# Design review: a nanobody against the SH2 domain of human SH2 domain-containing protein 4A

Target SH2 domain: WFHGILTLKKANELLLSTGMPGSFLIRVSERIKGYALSYLSEDGCKHFLIDASADAYSFLGVDQLQHATLADLVEYHKEEPITSLGKELLLYPC

Starting nanobody, numbered sequentially along the chain: EVQLVESGGGVVQPGRSLRLSCAASGFTISSYLMHWVRQAPGKGLEWIGNIWSGGTTKYNPSLKSLVTISRDDSTNTLYLQMNSLRAEDTAIYYCARAPDGGVLEEEDDGYNYWGKGTLVTVSS

Structure prediction before any mutation:
């Protein structure tokens, strides 16, 4: 599921080719100079920003739970939605 | 059209305080979850904190004692107060409006609901 440097547009193409909501990947965005988790929802693709500033990983904004590695973040969100109101589960590594 | 314009950055000595402003247009700031985020040179994005539509604030635990977020609804302006500034607080500071669900997102045309940032340099 880890893709080094990858554009948002290419991530959309990869996710949409799976046709499976719950498909995801992690990429490095050159535009933001940081990590993003790209996710296929039933309503289309989303690109969640990742905070990596404290030698730990969390989603940028509302999630205060920090993970030691990107793999730990992925494992945690296999069963825990990314957003408080959402149903974003990391089901199918792309 | 949604716009966010940060201001108040500049060079400041260690130990001093600084207040940043974020002027919002095209929407009512009190109706949305608003964030402050920063990016130090050569580092990734770091969440500072947010303010909810009802006025409740939450902060990054590592910064909680140093920062205060407030909002002036009459001027549609978001504020970040920073105290006891250190060299490691040197960064570009952004304000952002959260999409539904609260997690900040990258979009096709960049950060639709982010400002361009204001640079704070902490240097003696």
């Amino acid at each position: 599921w880890f893709h080094g440097i990858l554009t948002l547009k290419k991530a959309n193409e990869l996710l949409l080719s799976t046709g499976m909501p719950g498909s995801f990947l992690i990429r490095v965005s050159e535009r933001i100079k940081g990590y993003a988790l790209s996710y296929l929802s039933e309503d289309g693709c989303k690109h969640f920003l990742i905070d990596a500033s404290a030698d730990a990983y969390s989603f940028l904004g509302v999630d205060q739970l920090q993970h030691a590695t990107l793999a730990d973040l992925v494992e945690y969100h296999k069963e825990e939605p990314i957003t408080s109101l959402g149903k974003e589960l990391l089901l199918y590594p792309c | 059209e949604v716009q966010l314009v940060e201001s108040g950055g500049g060079v400041v000595q260690p130990g001093r305080s600084l207040r940043l402003s974020c002027a919002a247009s095209g929407f009512t700031i009190s109706s949305y979850l608003m964030h402050w985020v920063r990016q130090a040179p050569g580092k990734g994005l770091e969440w500072i904190g947010n303010i909810w539509s009802g006025g409740t604030t939450k902060y990054n635990p590592s910064l909680k004692s140093l920062v205060t977020i407030s909002r002036d609804d009459s001027t549609n302006t978001l504020y970040l107060q920073m105290n006891s500034l250190r060299a490691e607080d040197t960064a570009i500071y952004y304000c952002a409006r959260a999409p539904d669900g609260g997690v900040l997102e990258e979009e096709d045309d960049g950060y639709n609901y982010w400002g361009k940032g204001t640079l704070v340099t902490v240097s003696s």

No experimental data stand behind the structures or binding outcomes described here; all are predictions.

## 1. E107Y/N112D

What E107Y/N112D did, basically, was leave predicted binding about as it was. Both substitutions lay in the binder's CDR3 loop. Tyr107 kept the hydrogen bond that Glu107 had made to target Arg31, a bond formed through the binder's backbone, while position 112 had no steady target contact before or after. The starting design remained the baseline.

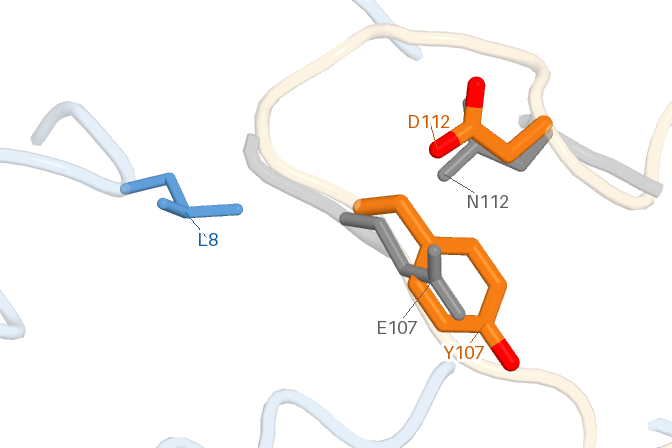
E107Y/N112D with target Leu8; in the close-ups, old side chains are gray, new ones orange and target residues blue. Only one of the repeated predictions is pictured each time, with dashes for its possible hydrogen bonds; some don't hold up in repeat predictions, and the text doesn't count them.

## 2. L33K/Y59K/E106R

Should L33K/Y59K/E106R be made, the prediction ran, recognition of the target would deteriorate sharply. Binder Leu33 (CDR1) and Tyr59 (CDR2) had made no lasting contact. Glu106 in CDR3, however, had formed salt bridges with target Arg27 and Arg31 and a hydrogen bond to target Ser29. Placing arginine among those positive charges was the likeliest problem, although the mutant could not be reliably positioned on the target. It was dropped.

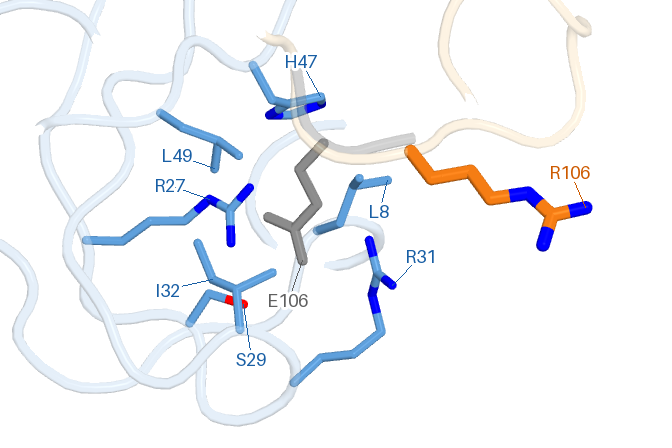
E106R with target Arg27, Ser29, Arg31 and their neighbors.

## 3. Y59W/E106Y

Mutant Y59W/E106Y behaved in the model as a severely compromised binder and was not kept. No convincing complex emerged. Unlike arginine, tyrosine at binder position 106 brought no positive charge, so losing the carboxylate or adding a bulky ring may have been enough. A contribution from Y59W could not be excluded.

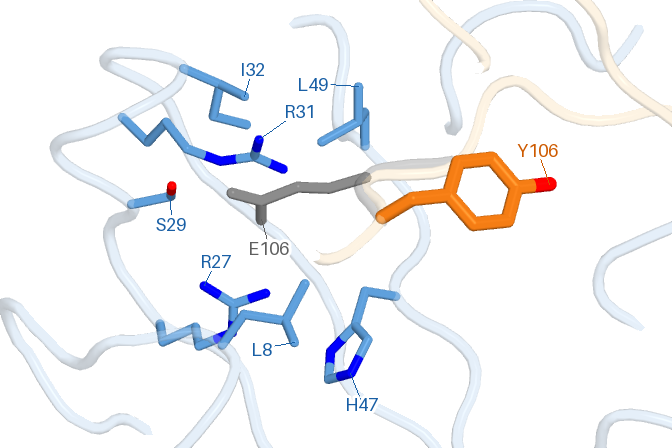
E106Y with target residues including Arg27, Ser29 and Arg31.

## 4. L104W/E106I

L104W/E106I in the binder: likely a far poorer binder than the baseline, which stayed in place. In CDR3, Leu104 had paired its backbone with those of target Leu49 and Leu60 while resting against Leu60. Tryptophan may have crowded that pairing, and isoleucine could not replace the salt bridges of binder Glu106. The mutant's placement was too uncertain to check either idea.

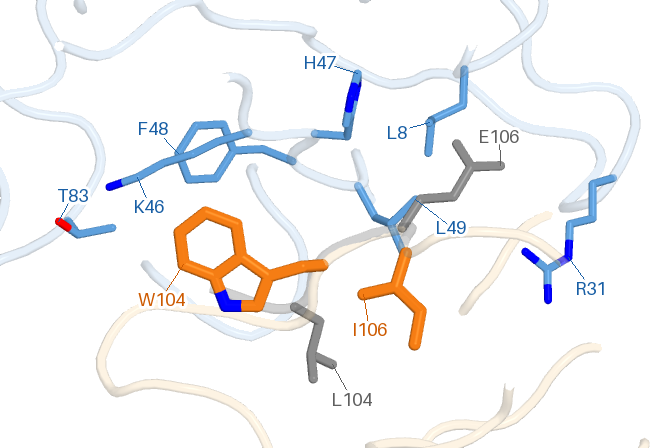
L104W/E106I with target residues including Arg31, His47, Phe48 and Leu49.

## 5. Y59H/G102W

Our model suggested that Y59H/G102W hindered recognition of the target. Gly102 in CDR3 had only grazed target Leu60, Gly61 and Val62, whereas tryptophan packed against Val62 and hydrogen-bonded to target Ser84. Binder position 59 stayed out of contact. The added contacts did not explain the decline; possibly the loop relied on the backbone freedom of glycine. Neither substitution was retained.

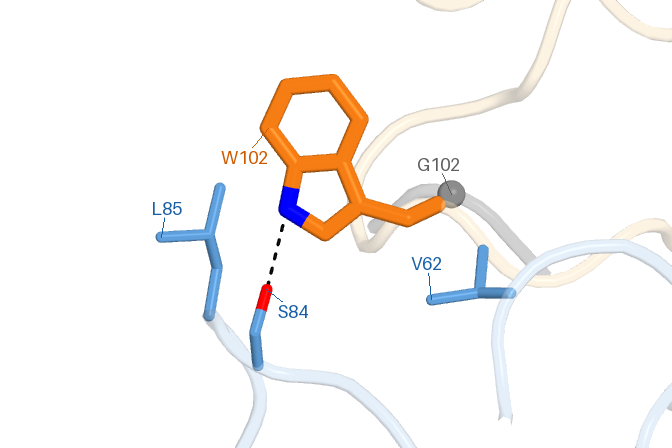
G102W with target Val62, Ser84 and Leu85.

## 6. G54D/E105R/N112D

In this model, G54D/E105R/N112D appeared to leave the binder no better or worse at binding the target. Glu105 in CDR3 had lain against target His47 and Phe48, and arginine lay against target Lys46 and His47 instead. Its long side chain offered packing surface but brought a positive charge near that lysine, effects that may have balanced. Binder positions 54 (CDR2) and 112 made no steady contact. The baseline was unchanged.

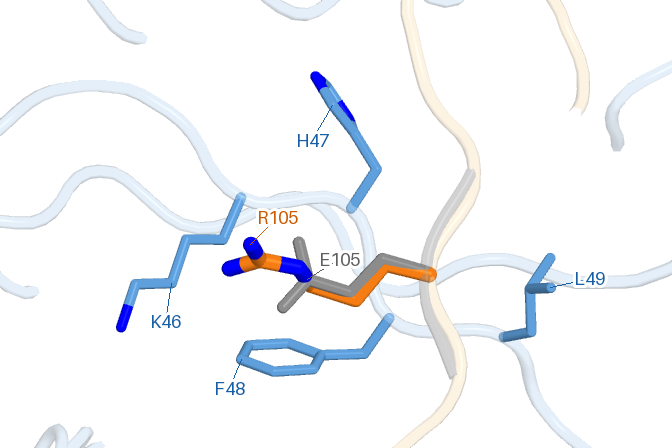
E105R with target Lys46, His47, Phe48 and Leu49.

## 7. H35S/G102Y

What H35S/G102Y did was greatly reduce predicted binding, leaving no dependable model of the complex. His35 in CDR1 had packed against target Gly61, which the shorter serine might not reach. Tyrosine again put a large ring in place of binder Gly102. Either change could have been responsible, and both were discarded.

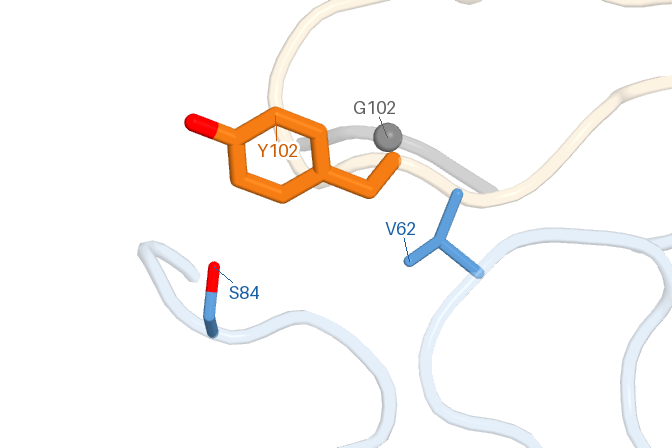
G102Y with target Val62 and Ser84.

## 8. G54D/E105R/E107Y

With G54D/E105R/E107Y made, recognition of the target was predicted to improve. Binder Arg105 again lay against target Lys46 and His47, Tyr107 kept the backbone bond to target Arg31, and Asp54 stayed out of contact. The contacts offered no clear reason for the gain.

Each substitution had already appeared in a neutral mutant, always alongside N112D. Small benefits may have added up here, or N112D may have masked them earlier. All three were carried forward as the new baseline.

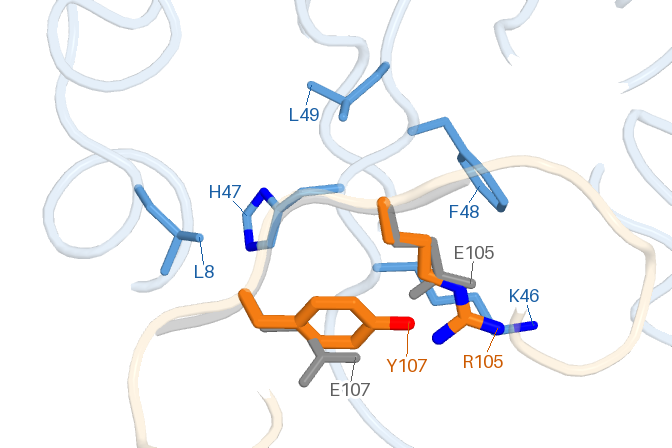
E105R/E107Y with target Leu8 and the stretch from Lys46 to Leu49.

## 9. G101N/R105T/E106K

Mutant G101N/R105T/E106K behaved as a badly compromised binder in the prediction, with no trustworthy bound arrangement. Within CDR3, Gly101 had only brushed target Val62 and Thr83, and threonine shortened the side chain that had reached target Lys46. The strongest suspect was E106K, another charge reversal facing target Arg27 and Arg31. The baseline stood.

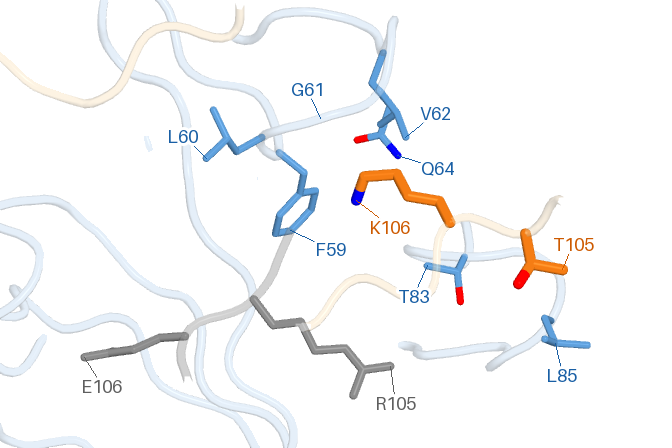
R105T/E106K, with the mutant laid onto the earlier design's pose and target residues including Phe59, Leu60, Val62 and Thr83.

## 10. L104F/R105D

L104F/R105D in the binder: predicted to bind far more poorly than the baseline. Binder Phe104 preserved the backbone pairing and extended its packing from target Leu60 to Leu49 and Gly61. Binder Asp105 left target Lys46 and hydrogen-bonded to the backbone of target His47, while Tyr107 lost its bond to target Arg31. Broader packing and relief of a like-charge approach looked attractive, but the loop may have been strained in accommodating them. The mutant was set aside.

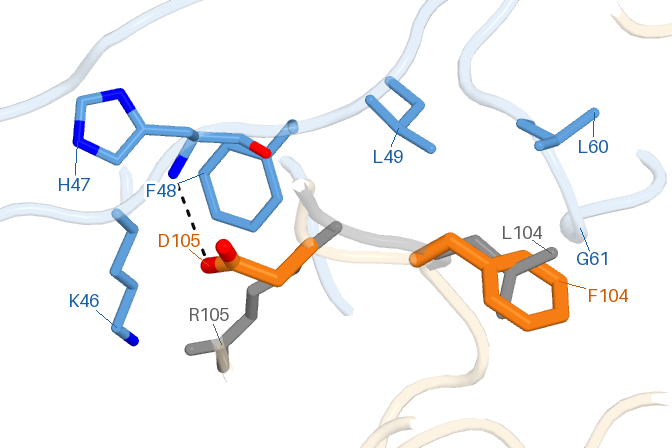
L104F/R105D with target residues including Lys46, His47, Leu49, Leu60 and Gly61.

## 11. N50L/L104W/E106H

Our model suggested that N50L/L104W/E106H severely hindered recognition, and it could not settle on a complex. Asn50 in CDR2 had made only marginal contact with target Gly61, so the CDR3 substitutions were the more plausible causes. Tryptophan enlarged binder position 104, and histidine at 106 offered no negative charge to the target's arginines. Nothing was carried forward.

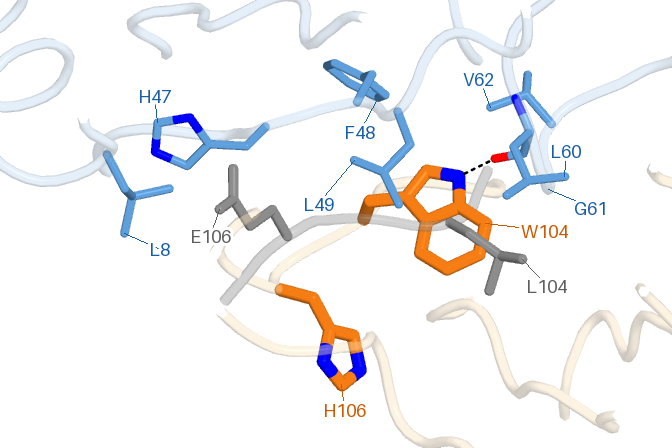
L104W/E106H with target residues including Leu8, His47, Leu49 and Leu60.

## 12. R105L/Y107F

In this model, R105L/Y107F appeared to leave the binder much worse at binding the target. Binder Leu105 touched target Phe48 in place of Lys46 and His47. Binder Phe107 lost the backbone bond to target Arg31 and leaned on target Leu8, while Glu106 gained a backbone bond to Arg31 and stopped packing against target Leu8 and Ile32. This stretch of CDR3 may have preferred polar side chains, but the contacts did not establish a cause. The baseline was retained.

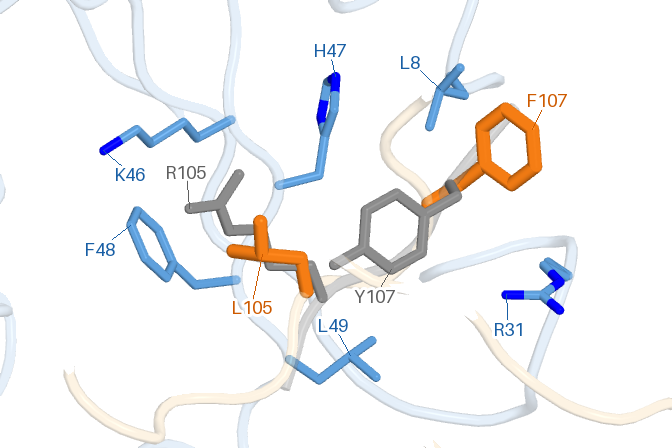
R105L/Y107F with target Leu8, Arg31 and the stretch from Lys46 to Leu49.

## 13. A98S/Y111E

What A98S/Y111E did, basically, was boost predicted binding, and both substitutions joined the baseline. Neither CDR3 position contacted the target steadily before or after, so the effect was presumably indirect, perhaps through loop shape or overall charge. Framework Trp47 gained packing against target Leu60. Binder Glu106 and Tyr107 exchanged contacts much as those positions had in mutant 12, so that rearrangement alone explained neither outcome.

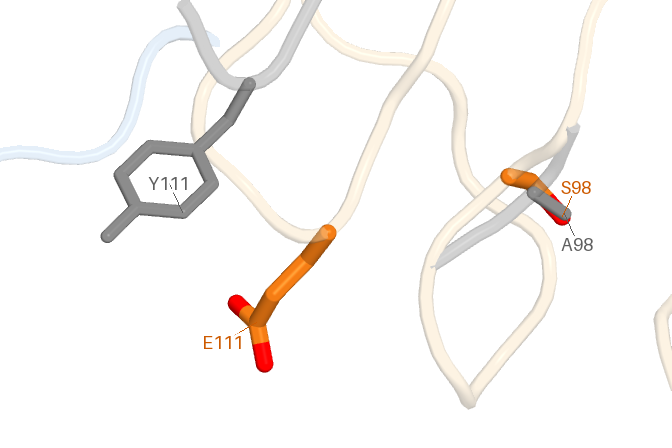
A98S/Y111E, with the old binder laid onto the new pose and no target residue close enough to be drawn.

## 14. G101A/R105H

Were G101A/R105H made, recognition of the target was expected to continue essentially unaltered. Binder Ala101 reached target Thr83, where glycine had only skimmed target Val62. Binder His105 lay along target Lys46, His47 and Phe48 without arginine's like-charge approach, but framework Trp47 lost its contact with target Leu60. Arginine thus seemed replaceable at 105, at least alongside Ala101. The baseline did not change.

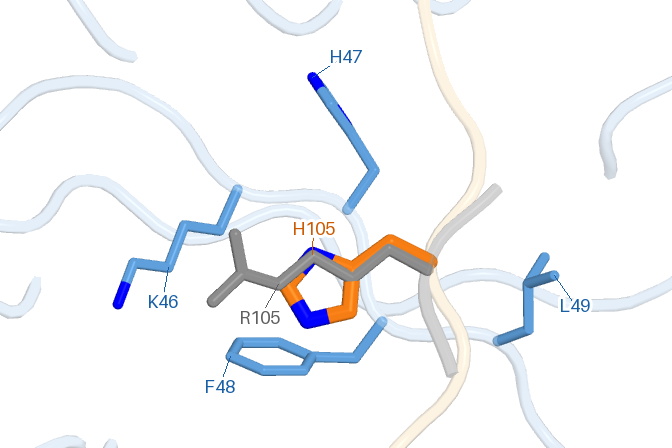
R105H with target Lys46, His47, Phe48 and Leu49.

## 15. Y32N/N50M

Mutant Y32N/N50M behaved in the model as an improved binder and became the baseline. In CDR2, Asn50 had lacked a steady contact, whereas methionine packed against target Val62, as framework Trp47 now also did. Framework Gln39 gained a hydrogen bond to the backbone of target Lys33, although binder His35 left target Gly61.

A flexible, nonpolar side chain meeting a valine was a plausible source of the gain. Position 32 in CDR1 stayed out of contact, but its substitution was not tested separately.

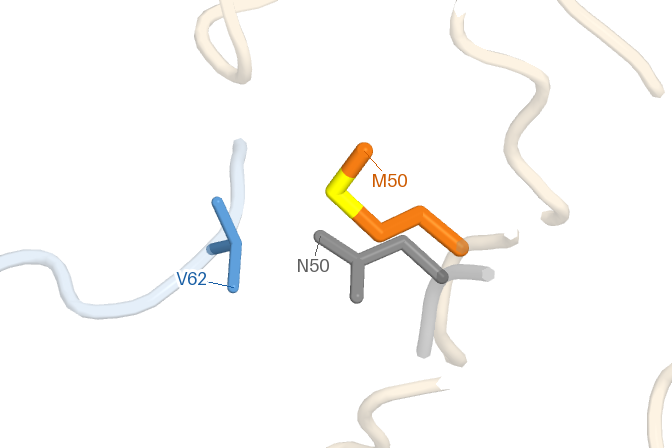
N50M with target Val62.

## 16. D100N/D108N

D100N/D108N in the binder: likely a poorer binder than the baseline, and not adopted. The substitutions removed negative charge from CDR3 with little change in size. Asn100 came only into glancing contact with target Leu85, and Asn108 lost the aspartate's packing against target Leu8. Binder Glu106 also drew away from target Leu8 and Ile32. The aspartates may have helped to shape the loop or to complement the target's basic patch.

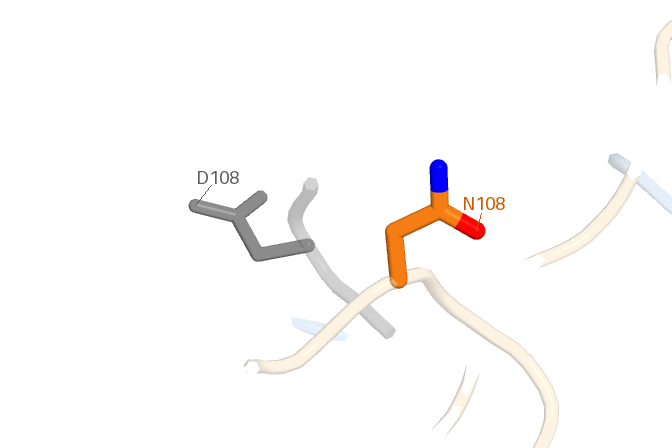
D108N, with the old binder laid onto the new pose and no target residue near enough to be drawn.

## 17. G102R/L104F

Our model suggested that G102R/L104F strongly hindered recognition of the target. Binder Arg102 kept the backbone hydrogen bond that glycine by now made with target Val62, and added packing there and a salt bridge to target Asp63. Binder Phe104 kept its backbone pairing and added packing against target Leu49.

Elsewhere, binder Trp47 lost its backbone bond to target Asp51, and binder Lys58 no longer packed against Asp63. The larger side chains may have gained local contacts at the expense of the overall fit. The baseline was kept.

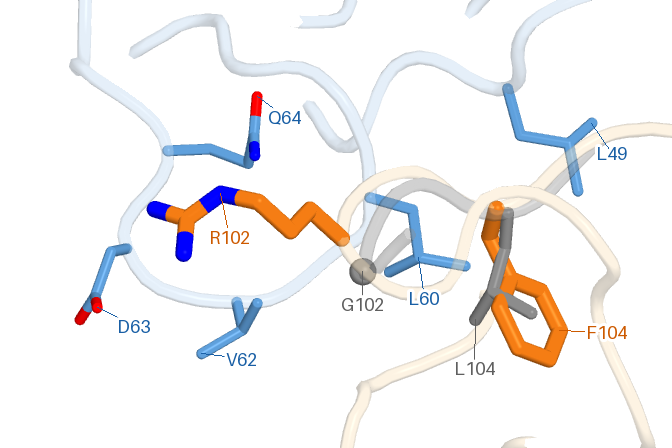
G102R/L104F with target Leu49, Leu60, Val62, Asp63 and Gln64.

## 18. M50N/S53D

In this model, M50N/S53D appeared to leave the binder worse at binding the target. Restoring asparagine at binder position 50 traded packing against target Val62 for a faint touch on Gly61, and binder Trp47 and Lys58 lost their Val62 contacts too. Asp53 in CDR2, like the serine before it, made no steady contact. The result was consistent with a useful role for Met50, which stayed in the baseline.

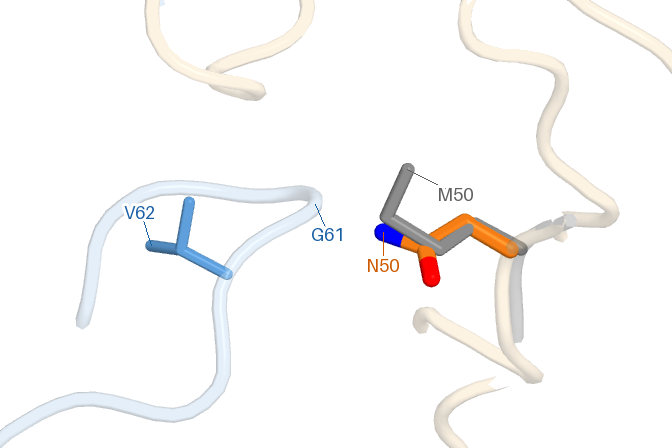
M50N with target Gly61 and Val62.

## 19. M50N/D100Y

What M50N/D100Y did was reduce predicted binding, so the baseline held. Binder Tyr100 packed against target Leu85, where aspartate had made no contact, but Asn50 again gave up the packing against target Val62. A decline with two different partner substitutions pointed toward the loss of methionine, although D100Y also removed an aspartate that had been replaced in mutant 16.

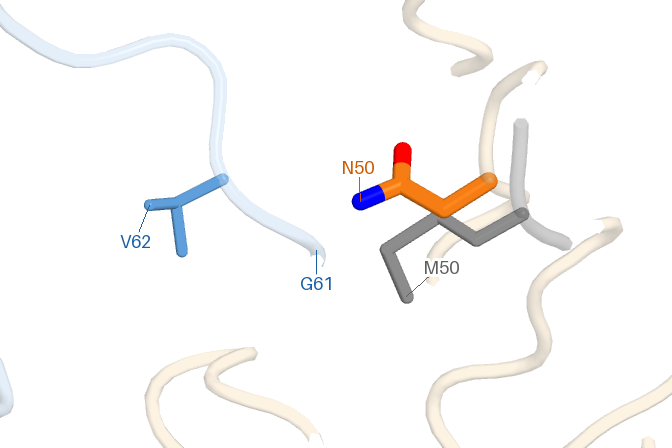
M50N in this mutant, with target Gly61 and Val62.

## The best design and what the target favored

The best design was mutant 15, which carried Y32N/N50M/G54D/A98S/E105R/E107Y/Y111E. It was predicted to bind far better than the starting nanobody, and its interface was modelled with confidence.

Final sequence: EVQLVESGGGVVQPGRSLRLSCAASGFTISSNLMHWVRQAPGKGLEWIGMIWSDGTTKYNPSLKSLVTISRDDSTNTLYLQMNSLRAEDTAIYYCARSPDGGVLREYDDGENYWGKGTLVTVSS

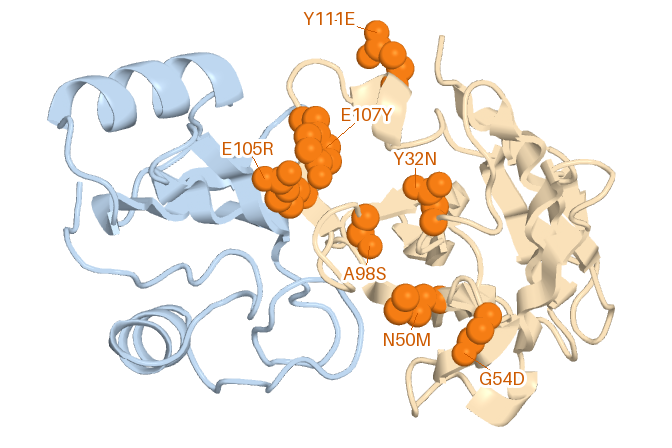
The whole final complex, with the target pale blue, the binder pale orange and side chains that differ from the start as orange spheres.

The predictions favored a CDR3 that paired its backbone with the target's: binder Gly102 with Val62, Leu104 with Leu49 and Leu60, and Glu106 with His47. They favored glutamate at 106, where it formed a salt bridge with target Arg27 and a hydrogen bond to target Ser29, along with leucine at 104 and glycine at 102. Every mutant that altered one of these positions fared worse, though always with other substitutions present. Binder Val103 supplied compact nonpolar packing against target Phe48 and Thr83. Position 105 accommodated glutamate, arginine or histidine, whereas mutants containing threonine, aspartate or leucine there did poorly.

Outside CDR3, the predictions favored a hydrophobic face over target Leu49, Leu60, Gly61 and Val62, built from binder Val37, Leu45, Trp47, Met50, Trp52 and Trp114. Polar contacts complemented it, from binder Gln39 to the backbone of target Ile32 and Lys33, and from binder Lys58 to target Asp63.

The models argued against removing the acid at binder position 106, adding bulk at 102 or 104, returning to asparagine at 50, or neutralizing Asp100 and Asp108 together. Extra local contacts were an unreliable guide to predicted binding, and one gain came entirely from CDR3 positions with no steady target contact.